# Mutating a minibinder against a Nocardia DUF6879 protein

The target was a DUF6879 domain-containing protein from Nocardia, possibly a single domain of it. Its site combined strands, a helix and several loops, and the binder was a 63-residue minibinder with three helices.

Target sequence: MLLHHGEDANRLFRENWTVAVHLELQDTYTTPEEDEPLRRFLAGESDDYAWWYDGWGAAVREMTRQGKTIRRMRVVTEPHTDYTRFALAIARLNAAAGEDIRYIPRHTVAEEALGRDDWWIFDDGLVAFSVFTPGGAGAGLATTTDPAIVSHLGDIRDRVWACGIPYAEYAAGDGGR

Starting binder: DEQEVLEVGQEFYEQNAGREVTIDEKLEYAAEQGFDTDDEIVYNAMDAVRIMNDVLYSIREAR

Predicted structure:
């Protein structure tokens, strides 16, 4: 097992993989980089977030240009937390950058089958778990190639993805529209 | 020494497989091994090992 930080973690996304799938389980994340756009969102300010959003978006556009597929599976509690409402608005930018995004209402899946931790799986070869500080900030990616872990998470990935609602569909139905 | 924390954490969680471990127990063990528990690197490395052991435990229970 290796724990990757900063640029070492960023290098994982530049490796020679074809499909990366991310599971996000939390209804709220404490990401300092999101403090200001989140504050504006909750204050009801009209914003396209262009002043803030480009680091991850640029990475996704480059990975997509290389022929890579990035999938995001976001498990959410309904009714939505304030963070989930914000994240749903930002997901438009992630999708525009090239992510294939599906939302999973938490009540539609067996919670014990998901575990407690967020992860990435790259093809069927590498798993990267999201590590968070006690305060909830991102603290790196813990990676493994253990075939038992990769197979187990691959099964979860396939089941959860199959249950997921495409972002455009989920966003159109949100808020009693 | 991050790698040293990961190795020590592996030993700790092997001894505590299938049991929920408190933050205090985790940090107390790290302190006993001589690590600075005010250092977030120590907490983060121990938690990375927790994640791996939680998954391995789930795999065993599914068998």
């Amino acid at each position: 097992m290796l724990l990757h930080h900063g640029e070492d973690a960023n290098r994982l996304f530049r490796e020679n993989w074809t499909v990366a799938v991310h599971l996000e389980l939390q209804d709220t994340y404490t990401t300092p980089e999101e403090d200001e756009p989140l504050r504006r969102f909750l204050a009801g300010e009209s914003d396209d977030y262009a002043w803030w959003y480009d680091g991850w978006g640029a990475a996704v556009r480059e990975m997509t240009r290389q022929g890579k597929t990035i999938r995001r599976m976001r498990v959410v509690t309904e009714p939505h937390t304030d963070y989930t409402r914000f994240a749903l608005a930002i997901a438009r930018l992630n999708a525009a950058a090239g992510e294939d995004i599906r939302y999973i209402p938490r009540h539609t899946v067996a919670e014990e089958a998901l575990g407690r931790d967020d992860w990435w799986i790259f093809d069927d070869g590498l798993v990267a778990f999201s590590v968070f500080t006690p305060g909830g900030a991102g603290a790196g990616l813990a990676t493994t190639t253990d075939p038992a872990i990769v197979s187990h998470l691959g099964d979860i990935r396939d089941r959860v993805w199959a249950c997921g609602i495409p972002y455009a569909e989920y966003a159109a139905g949100d808020g009693g529209r | 020494d991050e790698q040293e924390v990961l190795e020590v954490g592996q030993e700790f969680y092997e001894q505590n497989a299938g049991r929920e471990v408190t933050i205090d127990e985790k940090l107390e063990y790290a302190a006993e091994q001589g690590f600075d528990t005010d250092d977030e690197i120590v907490y983060n490395a121990m938690d990375a090992v927790r994640i791996m052991n939680d998954v391995l435990y789930s795999i065993r229970e599914a068998r």

On the target, the site included strand residues L3, F129 and V131, helical residues A148, I149 and H152, and loop residues M1, H5, R116, D117, T133 and P134. Every structure and binding effect described here was computed, not measured.

Each trial mutated the running best, initially the starting binder, and only an improvement was carried forward. Residues belong to the binder unless assigned to the target.

## Trial 1

For binding to the target, the combination of L6I, A48L, R50W and I59Q was predicted to be strongly detrimental. The variant could not be placed reliably, so only the old contacts offered clues. In helix 3, A48 had rested against target M1 and L3, R50 had paired with target D117, and I59 had met target A148, I149 and H152. Crowding, a lost salt bridge or a polar amide on a largely nonpolar patch could each have contributed.

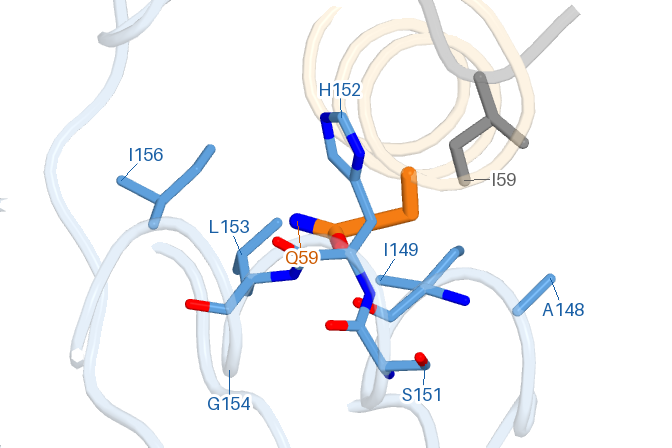
I59Q, laid onto the earlier design's pose near target A148, I149 and H152, with the old side chain gray, the new one orange and target residues blue. The close-ups each come from a single predicted structure, whose polar contacts are dashed; some don't hold up in repeat predictions, and the text doesn't count them.

## Trial 2

Against the running best, L6I with I23L likely won on binding, and both were kept. In helix 1, isoleucine preserved the contact that L6 had made with target M1, while position 23 in helix 2 made no lasting contact either way. M52 shifted from target A142 and T143 toward I149. These conservative swaps may have adjusted how the helices sat, but the contacts did not explain the gain.

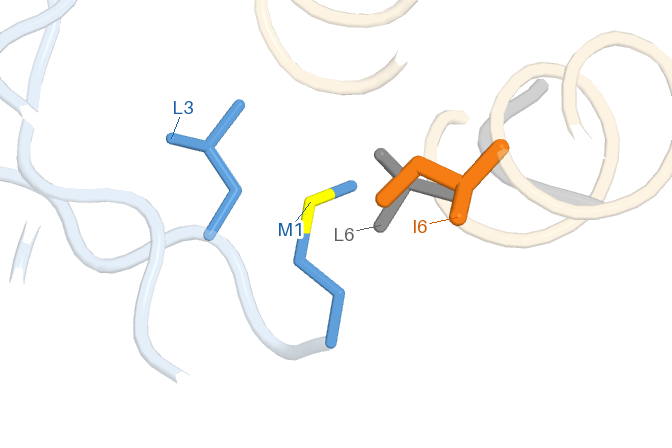
L6I beside target M1 and L3.

## Trial 3

The variant carrying E2D, Y43V and I51N showed a large loss in predicted affinity. No dependable model of the complex emerged. E2 had hydrogen-bonded to target H5, Y43 had leaned on target P134, and I51 had lain against target D117 and F129. The first two mutations shortened a side chain's reach, and the third put a polar amide beside an aromatic ring, so any of them could have been costly.

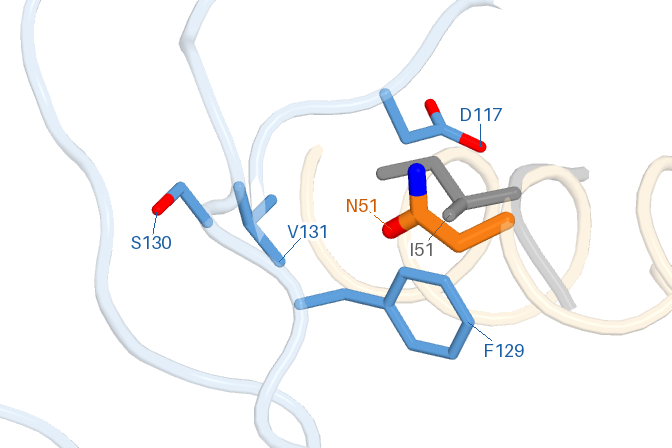
I51N near target D117, F129 and V131.

## Trial 4

Next to the running best, the I6Y, I51H and S58N variant was predicted to bind much worse. Its placement was again uncertain. Rings replaced the isoleucines that had met target M1 and F129, while S58, in helix 3, had only grazed target H152. A second polar replacement at 51 suggested a need for a hydrophobic side chain there, although neither was tested alone.

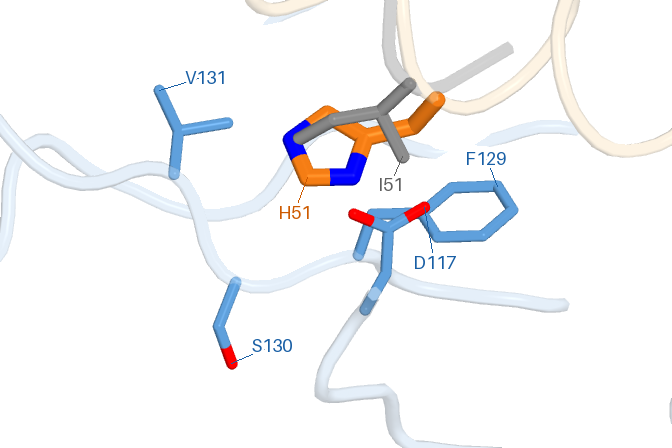
I51H near target D117, F129 and V131.

## Trial 5

The E2L, Q10R and D54T variant was expected to bind far less tightly than the running best. L2 still touched target L3, but its hydrocarbon side chain could not hydrogen-bond to target H5. T54 gave up the salt bridge from D54 to target R116, and position 10 stayed out of contact. Losing these polar links plausibly outweighed the packing that V49 gained with target M1.

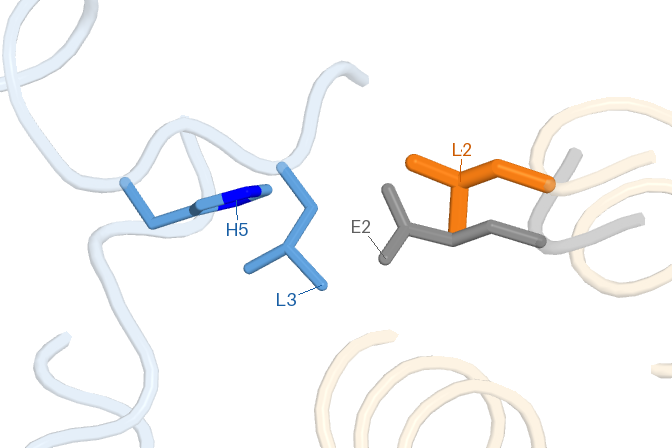
E2L beside target L3 and H5.

## Trial 6

For binding, the set of E2Y, E40D and Y43F was predicted to be detrimental. Tyrosine at 2 kept the contact with target L3 but lost target H5. In helix 3, the shorter D40 no longer reached target T133 and P134, and F43, lacking the tyrosine hydroxyl, also left target P134. The binder thus appeared to loosen at two separate loops.

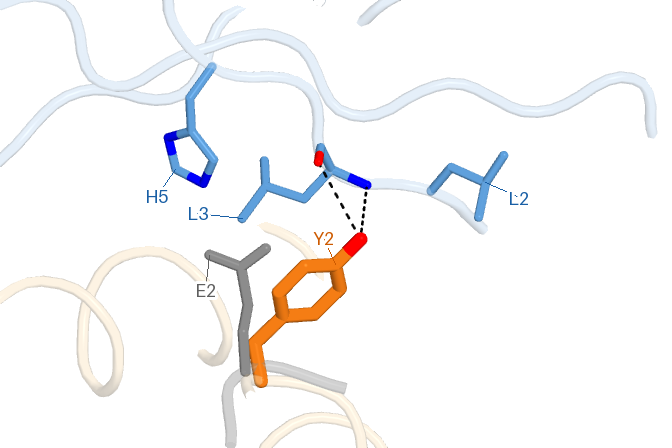
E2Y beside target L2, L3 and H5.

## Trial 7

Against the running best, the combination of Y43H, A45L, V49A and D54N likely lost on binding. Among these helix 3 mutations, the larger L45 made firmer contact with target L3, and position 49 stayed marginal to target M1. However, H43 only brushed target P134, and neutral N54 lost the salt bridge to target R116. E2 also parted from target L3 and H5, so the added packing apparently came at too high a price.

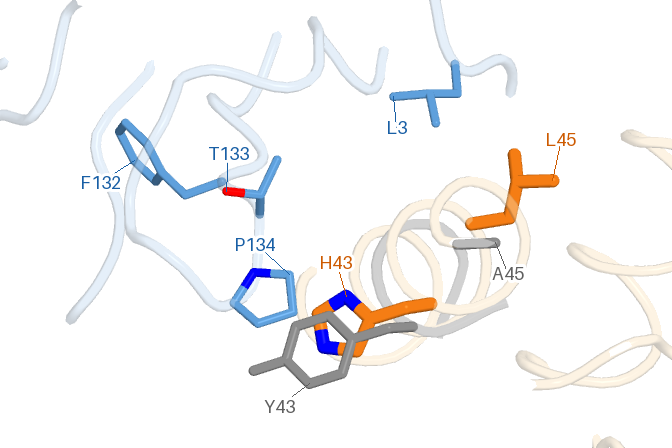
Y43H and A45L with target L3, T133 and P134.

## Trial 8

The variant carrying D47A, L56A and I59V gained predicted affinity and became the running best. A47 skimmed target V131, where D47 had skimmed target F132. A56 gave up the leucine's contact with target I149, while V59 still met target A148, I149 and H152. Elsewhere, Y43 reached target T133, and M52 moved from target I149 back to A142 and T143. Smaller side chains, and one less charge beside nonpolar residues, may have seated helix 3 better.

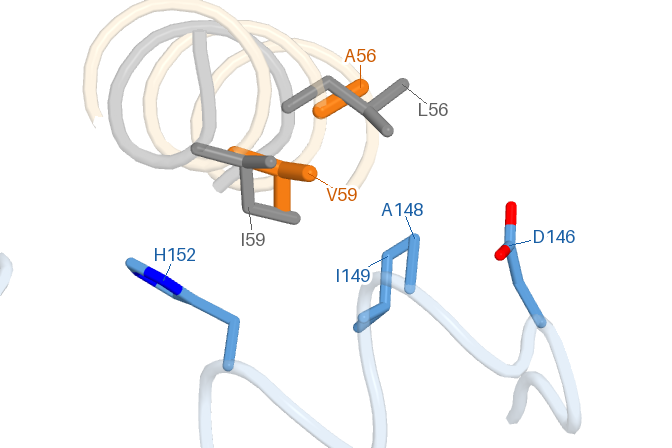
I59V and L56A near target A148, I149 and H152.

## Trial 9

Next to the running best, the D1S, I41K and V55A variant was predicted to bind about equally well, and it was not kept. Positions 1 and 41 had no persistent target contact before or after. A55 touched target F129 and I149 just as valine had, suggesting that a methyl group sufficed there.

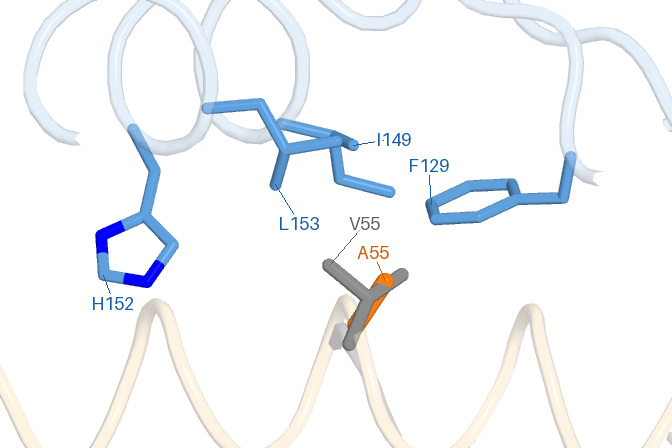
V55A beside target F129 and I149.

## Trial 10

The E2K and R50Q variant was expected to bind less tightly than the running best. K2 traded the glutamate's hydrogen bond with target H5 for one with the backbone of target L3, though it still touched that histidine. Neutral Q50 lost the salt bridge to target D117 and found no other partner. Either change could have accounted for the decline.

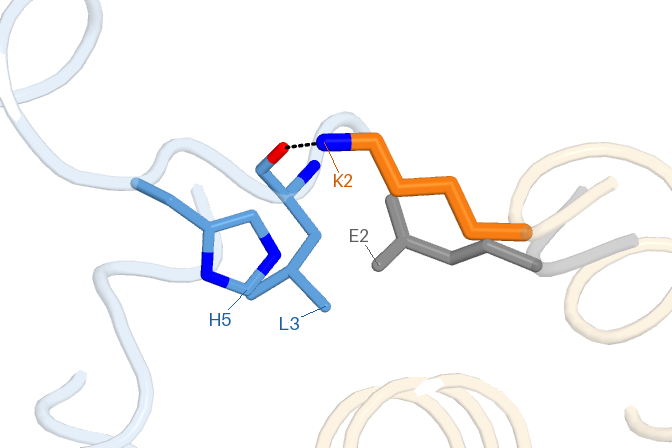
E2K beside target L3 and H5.

## Trial 11

For binding, the combination of A17P, E20R, N44G and R50D was predicted to be beneficial, and all four were carried forward. Loop positions 17 and 20 made no stable target contact in either design. In helix 3, N44 had pressed against target A139, whereas G44 lay lightly against target L3, V131 and A139, perhaps allowing a closer approach. R50 had paired with target D117 while sitting near the like-charged target R116. D50 paired with that arginine instead, and D54 gained packing against it.

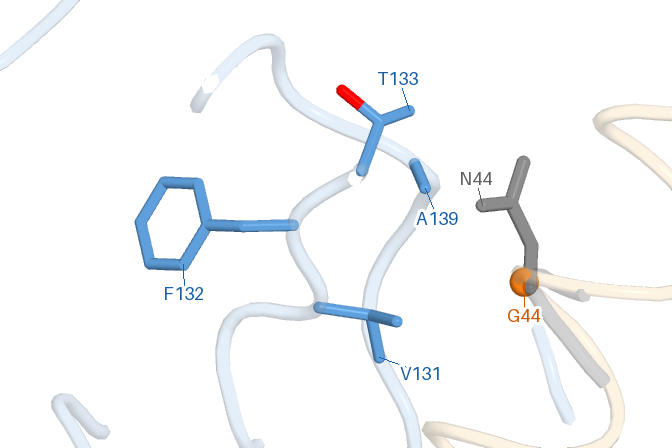
N44G near target V131, T133 and A139.

## Trial 12

Against the running best, the set of Y43Q, D50R and V55A likely won on binding, and it was kept. Q43 held the tyrosine's contacts with target T133 and P134, and A55 held those with target F129 and I149. R50 restored the salt bridge to target D117 in place of the one to R116, so either charge seemed workable at 50. L23 also gained contact with target P134, possibly because glutamine left more room. No single mutation could be credited.

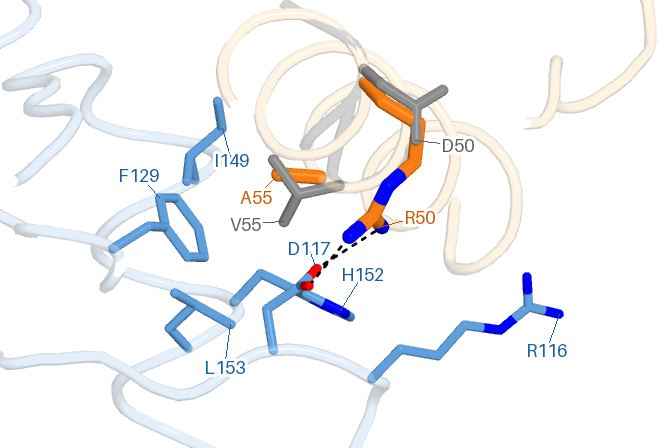
V55A and D50R with target R116, D117, F129 and I149.

## Trial 13

The variant carrying I6N and A48L showed a large loss in predicted affinity. Polar N6 lost contact with target M1. A48 had nestled among target M1, L3 and V131, but L48 reached only the methionine. E2 lost target L3 and H5, while R20 and V21 newly met target R116. This shift suggested that leucine was too bulky at 48, consistent with trial 1, although it was never tested alone.

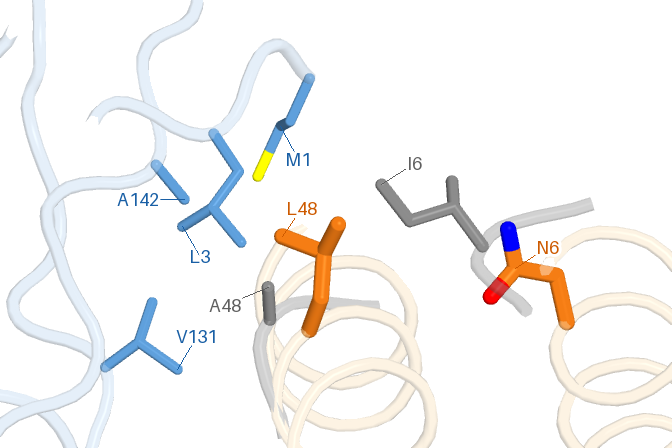
A48L and I6N near target M1, L3 and V131.

## Trial 14

Next to the running best, the I6F and L23M variant was predicted to bind much worse. M23 retained the leucine's contact with target P134, but F6 lost target M1. Hydrophobicity alone therefore seemed insufficient at 6, where a rigid ring may have fitted poorly. So small a change in contacts did not fully explain so large a drop.

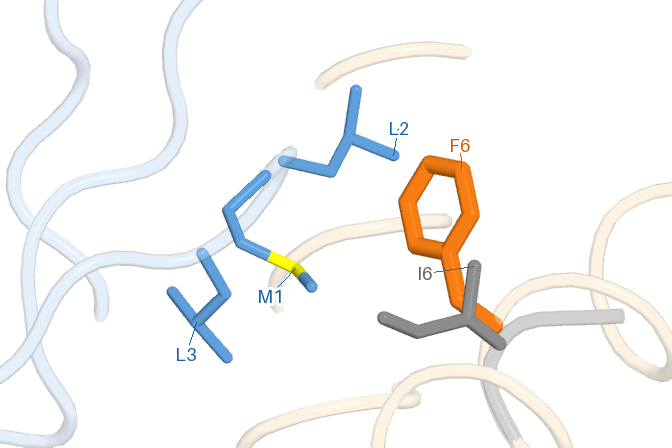
I6F beside target M1, L2 and L3.

## Trial 15

The I6Y, G44K, A47V and R63F variant was expected to bind far less tightly than the running best. Y6 still touched target M1, K44 reached target H5 and A139, and V47 met target V131 more fully than alanine had. At the binder's end, F63 lost a glancing contact with target A148. Meanwhile E2, L23 and Q43 lost target L3, P134 and T133, respectively. The extra bulk may have displaced the binder.

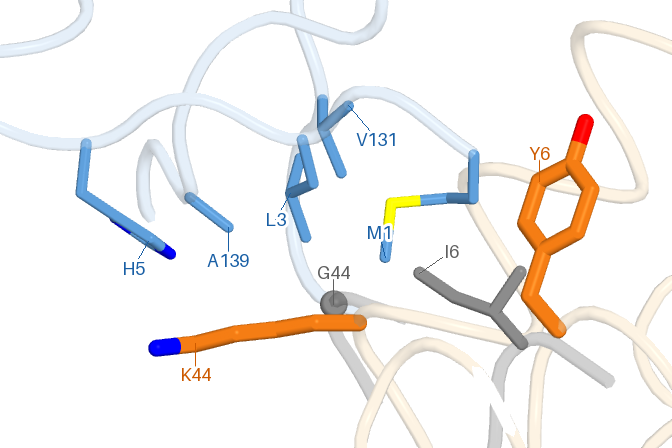
G44K and I6Y near target M1, H5 and A139.

## Trial 16

For binding, L23E with E40D was predicted to be strongly detrimental. E23 lost the leucine's contact with target P134, whose nonpolar ring offered a carboxylate little. E40 had brushed target T133 and A137, while D40 brushed only the threonine. A charge at 23 might also have disturbed the binder's own packing, though E40D had appeared in an earlier losing variant too.

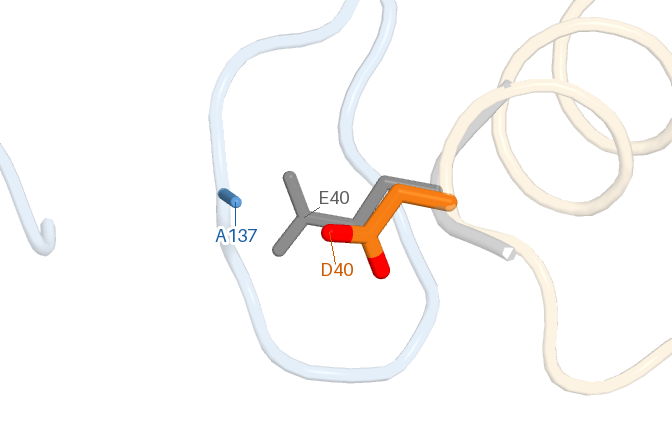
E40D near target A137.

## The final design

The best design overall came from trial 12. It differed from the start by L6I, A17P, E20R, I23L, Y43Q, N44G, D47A, V55A, L56A and I59V. Its predicted binding was far better, and its interface was modelled with confidence.

Final binder: DEQEVIEVGQEFYEQNPGRRVTLDEKLEYAAEQGFDTDDEIVQGAMAAVRIMNDAAYSVREAR

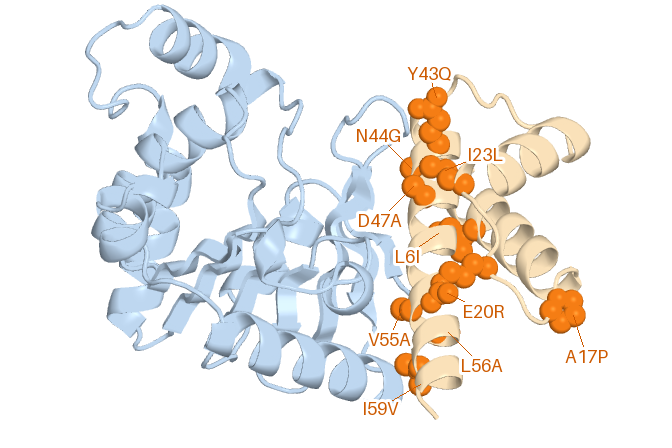
The whole final complex, with the target pale blue, the binder pale orange and side chains that differ from the start as orange spheres.

## What the target wants

Because mutations came in groups, these preferences remained inferences. The predictions favored a compact, nonpolar face on helix 3: alanine at 48 against target M1, L3 and V131, isoleucine at 51 and methionine at 52 around target F129, and valine at 59 against target A148, I149 and H152. Alanine sufficed at 55, and small residues suited 44, 47 and 56.

Around that core, they favored isoleucine at 6 for target M1, leucine at 23 for target P134, and glutamine at 43 for target T133 and P134. The preferred polar links were a hydrogen bond from glutamate at 2 to target H5 and a salt bridge from position 50, either arginine to target D117 or aspartate to target R116. Keeping E40 and D54 was also favored.

The predictions argued against bulk at 44 and 48, aromatic or polar residues at 6, polar residues at 51 and 59, a negative charge at 23, and neutral residues at 50 or 54.